A nanobody against a bacterial 4a-hydroxytetrahydrobiopterin dehydratase

A valine flanked by two phenylalanines lies at the heart of this site, on a strand of the bacterial enzyme 4a-hydroxytetrahydrobiopterin dehydratase. The binder is a nanobody, a single antibody domain. Every structure here is computed, and every effect on binding is a prediction rather than a measurement.

Target sequence: MWTEENNRLRRTFVFKDFQEAFAFMTRVAFLAEAQNHHPNWSNVYNQVTIELTTHDAGNIVTEKDRKLAQSIDQLIP

Starting nanobody: QVQLVESGGGLVQAGDSLRLSCAASGRISSSFIVAWFRQAPGKEREFVAAILLSNGNTYYADSVRGRFTISKDNAKNTVNLRMNSLKSEDTAIYYCAAQEITRVVSVEDPGDYKYWGQGTQVTVSS

This is the structural model for those sequences.
Amino acid sequence: MWTEENNRLRRTFVFKDFQEAFAFMTRVAFLAEAQNHHPNWSNVYNQVTIELTTHDAGNIVTEKDRKLAQSIDQLIP
Amino acid sequence: QVQLVESGGGLVQAGDSLRLSCAASGRISSSFIVAWFRQAPGKEREFVAAILLSNGNTYYADSVRGRFTISKDNAKNTVNLRMNSLKSEDTAIYYCAAQEITRVVSVEDPGDYKYWGQGTQVTVSS
Repeated sequence: MWTEENNRLRRTFVFKDFQEAFAFMTRVAFLAEAQNHHPNWSNVYNQVTIELTTHDAGNIVTEKDRKLAQSIDQLIP
Repeated sequence: QVQLVESGGGLVQAGDSLRLSCAASGRISSSFIVAWFRQAPGKEREFVAAILLSNGNTYYADSVRGRFTISKDNAKNTVNLRMNSLKSEDTAIYYCAAQEITRVVSVEDPGDYKYWGQGTQVTVSS
């Protein structure tokens, strides 16, 4: 479930270990490149925080953000 | 297998502080994440704060960052939420929830948590 605050969508994932977190990030990277829309995100060991906003639209949430968020959600079982 | 019991709720005035406790029992271990959620009348349950039991890392909703502190007390097997500078919009039923991290947990998503307490009411009057 994505939270929408301060003109961004945000979601935080905690994985069992770094290997699972990195695999997830790799899959997100392919989705982002295919959609030409890239997250502002961070990873510390088993934690991945993803923030989505559309910079070219003035740093607000757009359909590009919602589409990528939906694709990311489908990576989680 | 895991039981959670919240305590510490009550009626306070805006600007006051309050401390909630979540007593955990059963087969809870360091592989769990424990979180506080809250639900105001007519609204959906929303994330407040969480703590990883393995390393003590914490997570906060933007609306409470800087005012609320989540911590664990290993001796008492409790997870506490210290709430400072309370506002009327903090009025809600506060729930403790826990989830074992077997593969992935979405920290802010109440649907990812298997174990829940009964909730404790916090009311902030102006």

Numbering runs sequentially along each chain and follows no antibody scheme. The nanobody's CDR3 loop lies along the target strand from Arg11 to Lys16, making backbone hydrogen bonds with Thr12, Val14 and Lys16. Its CDR2 loop meets target Thr12, Val14 and Gln47, and its framework Asp62 forms a salt bridge with target Arg10. Each design below carries one replacement in the nanobody and is compared with the parent, meaning the best design up to that point.

What does p.Ile101Ala do in CDR3?

Prediction: The replacement is strongly deleterious. In the parent, Ile101 rests against target Val14 and Phe15, whereas with alanine the nanobody cannot be placed reliably at all. A methyl group probably covers too little of this hydrophobic patch.

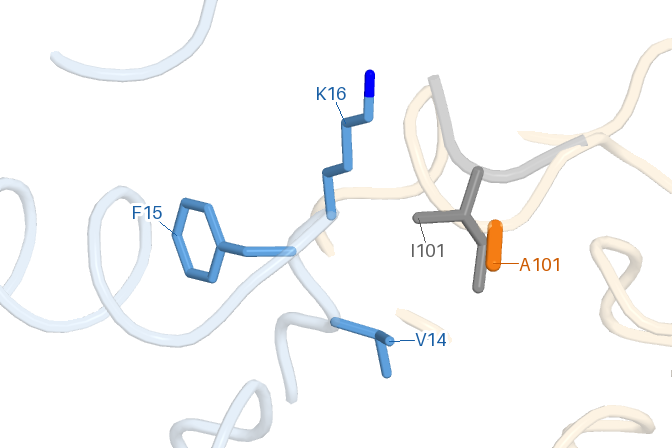
p.Ile101Ala laid onto the parent's pose near target Val14, Phe15 and Lys16, with the old side chain gray, the new one orange and target residues blue. In every panel, a dashed line is a polar contact in that particular model; some don't hold up in repeat predictions, and the text doesn't count them.

How does the CDR3 replacement p.Val104Phe fare?

Prediction: It is deleterious. Like valine, the ring touches target Phe13, Phe15 and Ile76, and elsewhere binder Asp62 gains a backbone hydrogen bond to target Glu5. The contacts do not explain the loss, though a bulky ring may fit less comfortably among these residues.

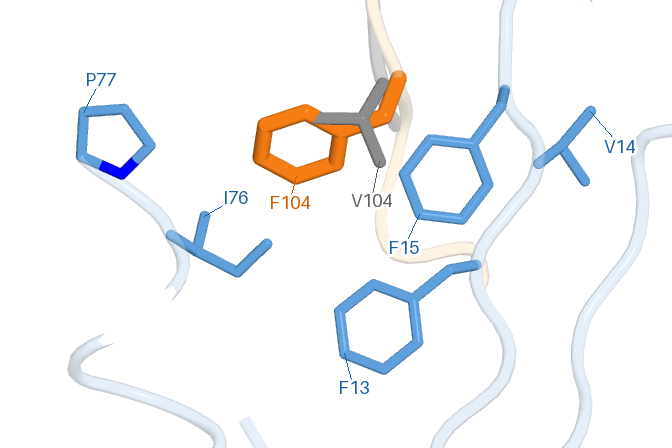
p.Val104Phe with target Phe13, Phe15 and Ile76.

What about p.Val104Lys at the same position?

Prediction: Lysine is deleterious too. It keeps valine's contacts with target Phe13, Phe15 and Ile76, but probably brings a charge into nonpolar surroundings. Taken with the phenylalanine result, this suggests that the spot suits a compact hydrophobic side chain.

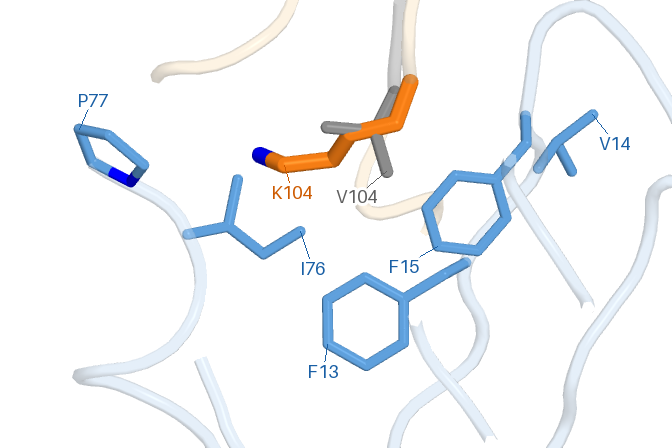
p.Val104Lys beside target Phe13, Phe15 and Ile76.

What follows from p.Tyr59Phe in CDR2?

Prediction: The effect is beneficial, and this design becomes the parent. The ring still lies against target Thr12 and Gln47, but without the hydroxyl it gives up its hydrogen bond to Gln47. Binder Asn57 now bonds to that glutamine, and binder Leu52 touches it. In CDR3, Arg103 loses its backbone bond with target Lys16, and Ser106 loses contact with target Phe13. The hydroxyl may cost more to take out of water than its bond repays.

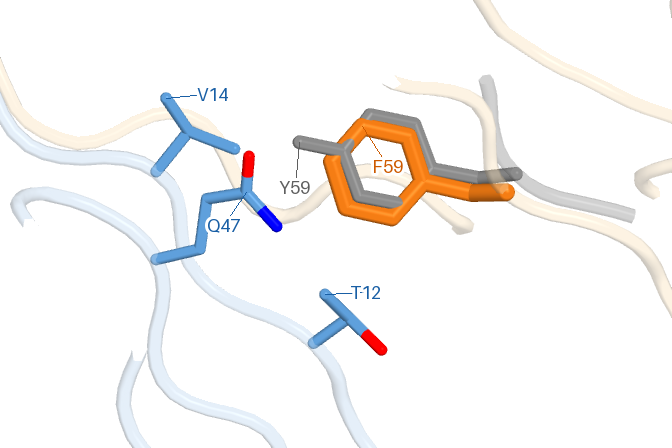
p.Tyr59Phe with target Thr12, Val14 and Gln47.

How does p.Glu108Asn in CDR3 compare with this parent?

Prediction: It comes out neutral and is not kept. Glu108 lies against target Thr3, Arg11 and Thr12 and hydrogen-bonds to Thr12, including its backbone. The shorter asparagine only grazes Met1, Thr3 and Thr12. Other shifts may compensate: binder Phe59 reaches target Val14, and the Arg103 and Ser106 contacts return, although binder Leu52 leaves target Gln47 and binder Asp62 loses a bond to target Asn6.

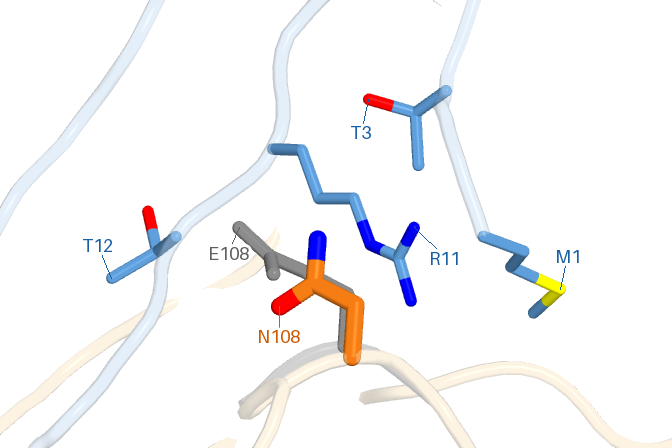
p.Glu108Asn near target Met1, Thr3, Arg11 and Thr12.

What is the effect of p.Arg103Trp in CDR3?

Prediction: Tryptophan is neutral, so arginine stays. In the parent, Arg103 only brushes target Val14. Tryptophan restores the backbone bond with target Lys16, hydrogen-bonds to Glu20 and lies against Glu20 and Pro77, while binder Phe59 reaches Val14. Why this richer set of contacts brings no gain is unclear.

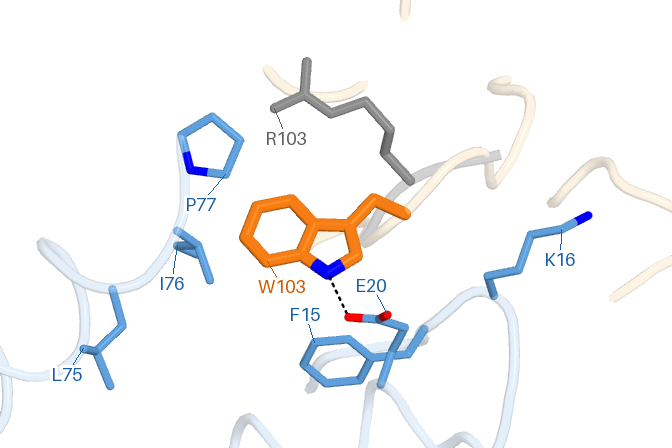
p.Arg103Trp with target Phe15, Lys16, Glu20 and Pro77.

What happens with p.Glu108Tyr in CDR3?

Prediction: The replacement is neutral and is set aside. Tyrosine keeps glutamate's contacts with target Arg11 and Thr12, trades Thr3 for Arg10, and hydrogen-bonds to Arg10 and Thr12. Among other shifts, binder Arg103 regains its backbone bond with target Lys16 and forms a salt bridge with Glu20. Since asparagine and tyrosine both serve, position 108 seems not to need a negative charge.

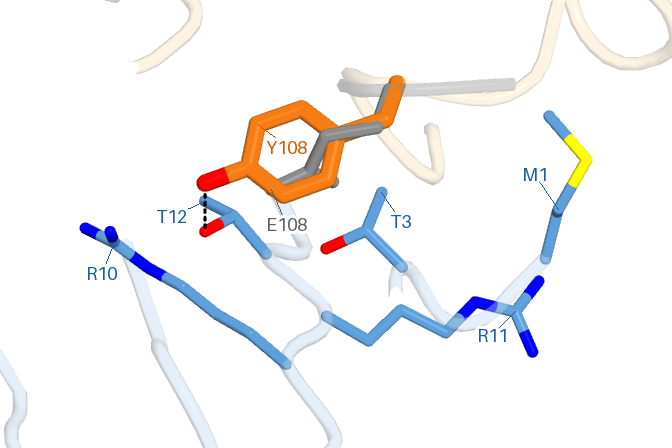
p.Glu108Tyr beside target Arg10, Arg11 and Thr12.

How does a larger CDR2 ring, p.Phe59Trp, perform?

Prediction: Its effect is deleterious. Tryptophan adds target Val14 to phenylalanine's contacts with Thr12 and Gln47. Binder Asn57 moves against Gln47, while binder Leu52 loses touch with it. The larger ring may disturb how CDR2 settles, though the contacts alone give no clear cause.

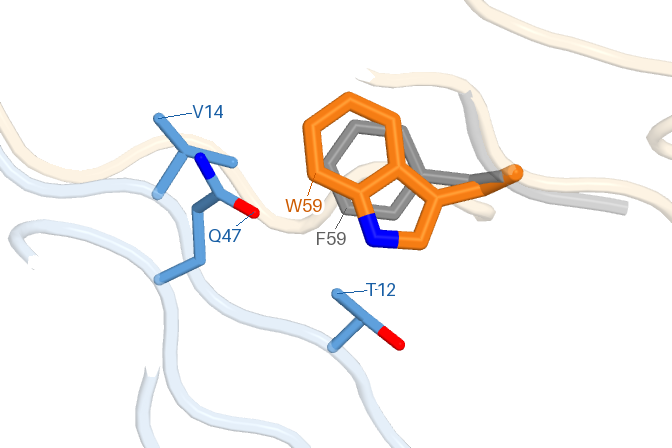
p.Phe59Trp with target Thr12, Val14 and Gln47.

What does p.Val105Pro do in CDR3?

Prediction: Proline is strongly deleterious. Val105 pairs with target Val14 through backbone hydrogen bonding, and the variant yields no trustworthy arrangement of the complex. Proline has no backbone NH to donate and restricts the shape of the chain, so it probably breaks the strand-like pairing.

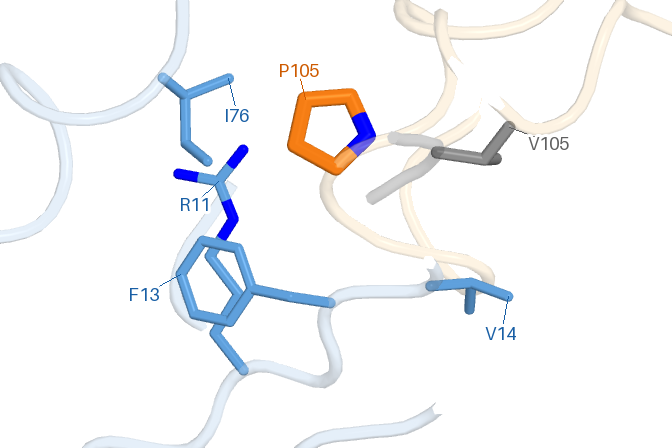
p.Val105Pro near target Phe13, Val14 and Ile76.

What results from p.Ile101Gly in CDR3?

Prediction: The result is strongly deleterious. The parent's isoleucine covers target Val14 and Phe15, and with glycine the nanobody finds no dependable position. Removing the side chain presumably leaves that patch bare and may also loosen the loop.

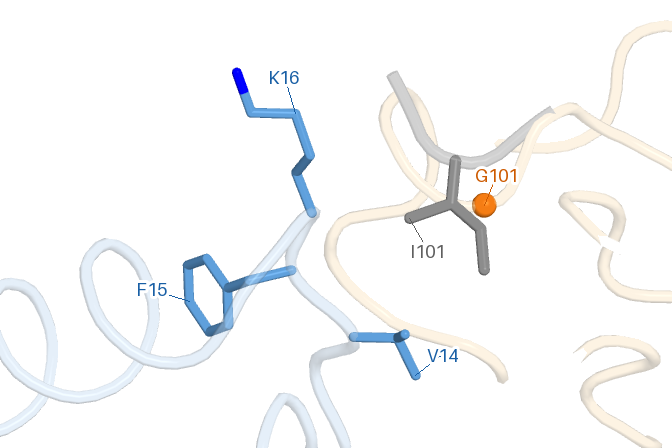
p.Ile101Gly laid onto the parent's pose near target Val14, Phe15 and Lys16.

And p.Ile101Met at the same position?

Prediction: Methionine is also strongly deleterious. It keeps isoleucine's contact with target Val14 but loses Phe15. The two side chains are similar in size and both hydrophobic, so the inference is that shape matters, with branched isoleucine filling the space better than a flexible, unbranched chain.

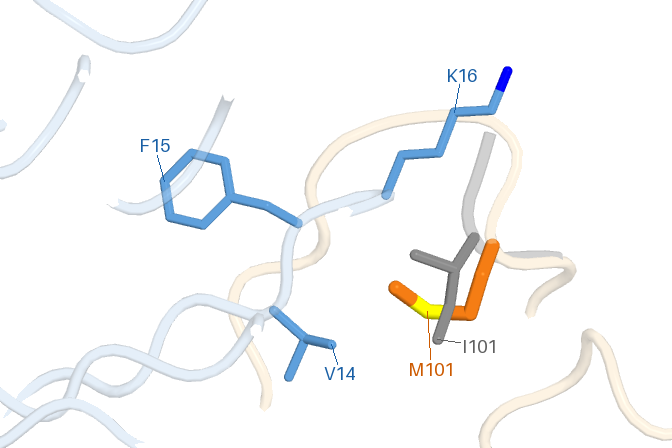
p.Ile101Met with target Val14, Phe15 and Lys16.

How does p.Leu52Thr in CDR2 turn out?

Prediction: The change is neutral, and leucine remains. Leu52 touches target Val14 and Gln47, whereas the smaller, more polar threonine just skims Val14. Binder Phe59 moves onto Val14, and binder Arg103 and Ser106 recover their contacts with target Lys16 and Phe13. Those neighbours may make up for what leucine supplied.

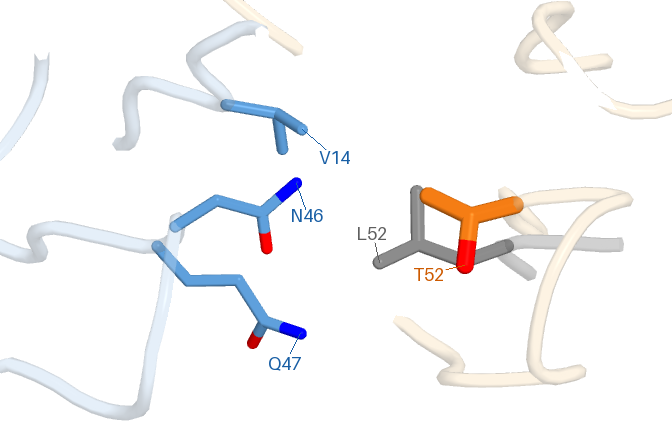
p.Leu52Thr near target Val14, Asn46 and Gln47.

What does p.Ile101Ala do in a parent that carries Phe59?

Prediction: Here it is deleterious, though by a smaller margin than in the starting design. A complex can be modelled this time, and in it alanine makes only glancing contact with target Val14, Phe15 and Lys16. Isoleucine's fuller coverage of Val14 and Phe15 appears to matter in both backgrounds.

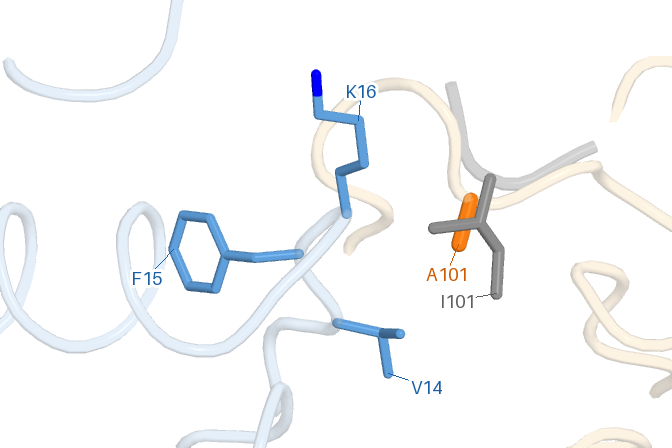
p.Ile101Ala in the Phe59 background, with target Val14, Phe15 and Lys16.

What comes of p.Arg103Tyr in CDR3?

Prediction: Tyrosine is beneficial, making this design the new parent. Where arginine hardly meets the target, tyrosine lies against Phe15, Glu20 and Pro77 and restores the backbone bond with Lys16. Binder Phe59 gains target Val14, and binder Leu52 leaves Gln47. Tryptophan made many of the same contacts without benefit but did not pack against Phe15, so that contact may be the difference.

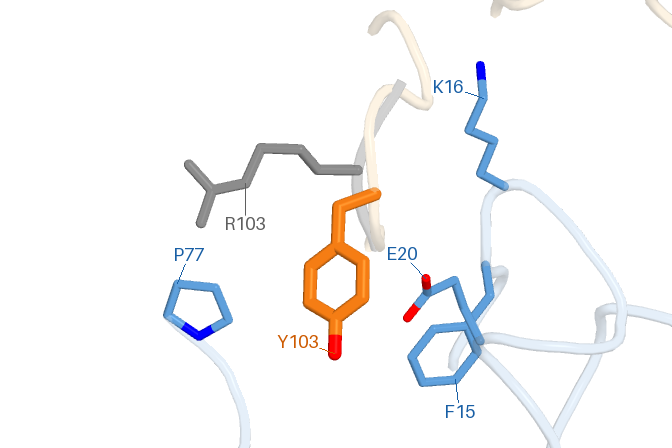
p.Arg103Tyr with target Phe15, Lys16, Glu20 and Pro77.

How does the CDR2 replacement p.Phe59Tyr behave alongside Tyr103?

Prediction: Restoring the hydroxyl is deleterious. Both rings touch target Thr12, Val14 and Gln47, and tyrosine adds a hydrogen bond to Gln47. Phenylalanine is thus favored over tyrosine in both backgrounds, a reminder that an extra hydrogen bond need not strengthen predicted binding.

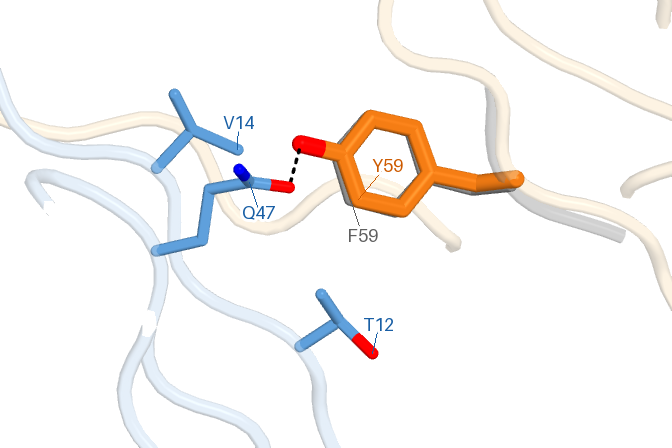
p.Phe59Tyr beside target Thr12, Val14 and Gln47.

What is the outcome of p.Val107Thr in CDR3?

Prediction: It is deleterious. Threonine preserves valine's backbone bond with target Thr12 and its contacts with Thr12 and Val14. The shapes are nearly alike, so the likely cost is a hydroxyl that replaces a methyl group and finds no hydrogen-bond partner on the target.

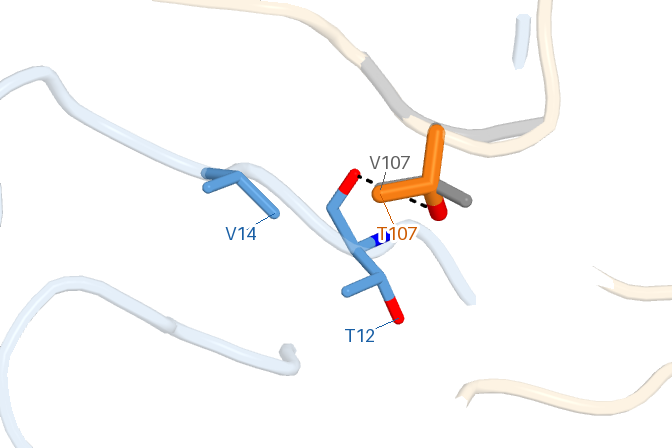
p.Val107Thr with target Thr12 and Val14.

How does p.Val104Pro affect CDR3?

Prediction: The effect is strongly deleterious. Proline keeps valine's contacts with target Phe15 and Ile76 but loses Phe13. Next door, binder Tyr103 loses its contacts with Phe15 and Glu20 and its backbone bond with Lys16, while in CDR2 Leu52 regains target Gln47. Proline is compact and nonpolar, but it probably bends the loop away from the path that the pairing needs.

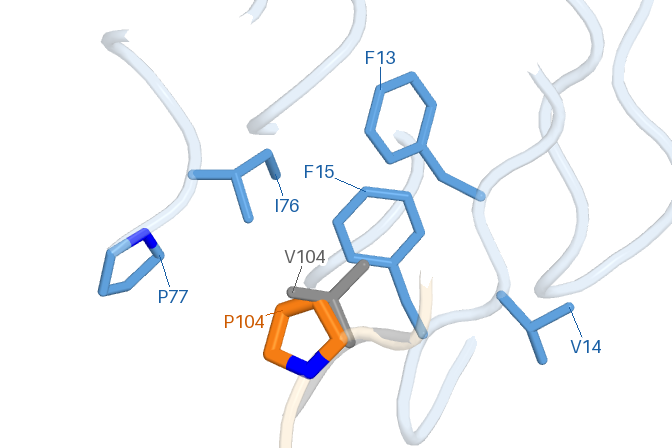
p.Val104Pro near target Phe13, Phe15 and Ile76.

The best design overall carries p.Tyr59Phe and p.Arg103Tyr. It is predicted to bind better than the starting nanobody, and its modelled interface is of moderate confidence.

Final nanobody: QVQLVESGGGLVQAGDSLRLSCAASGRISSSFIVAWFRQAPGKEREFVAAILLSNGNTFYADSVRGRFTISKDNAKNTVNLRMNSLKSEDTAIYYCAAQEITYVVSVEDPGDYKYWGQGTQVTVSS

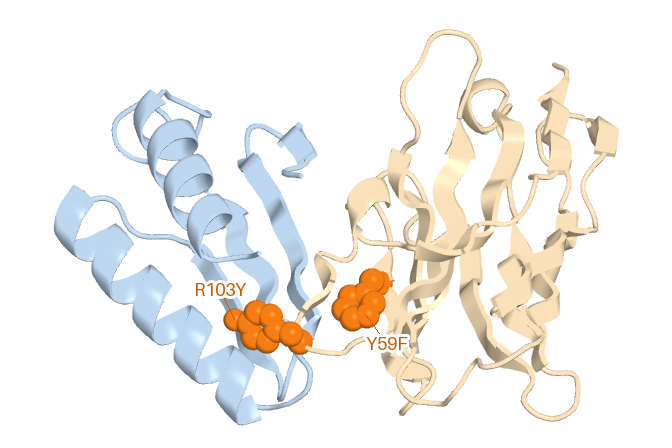
The whole final complex, with the target pale blue, the nanobody pale orange and the side chains that differ from the start as orange spheres.

For this target, the predictions favor a CDR3 that pairs with the strand, with binder positions 103, 105 and 107 bonding through the backbone to target Lys16, Val14 and Thr12. Branched hydrophobic side chains are preferred along it: isoleucine at 101 against target Val14 and Phe15, valine at 104 among Phe13, Phe15 and Ile76, and valine at 107 over Thr12 and Val14.

Of the residues tried, tyrosine does best at binder position 103, where it reaches target Phe15, Glu20 and Pro77, and phenylalanine does best at 59, over target Thr12, Val14 and Gln47. Binder positions 52 and 108 look more tolerant. The salt bridges from binder Asp62 and Asp109 to target Arg10 and Arg11 are present in the final design, but their value is untested.

The predictions argue against proline at binder positions 104 or 105, a smaller or unbranched side chain at 101, a bulky or charged one at 104, a hydroxyl at 59 or 107, and a larger ring at 59.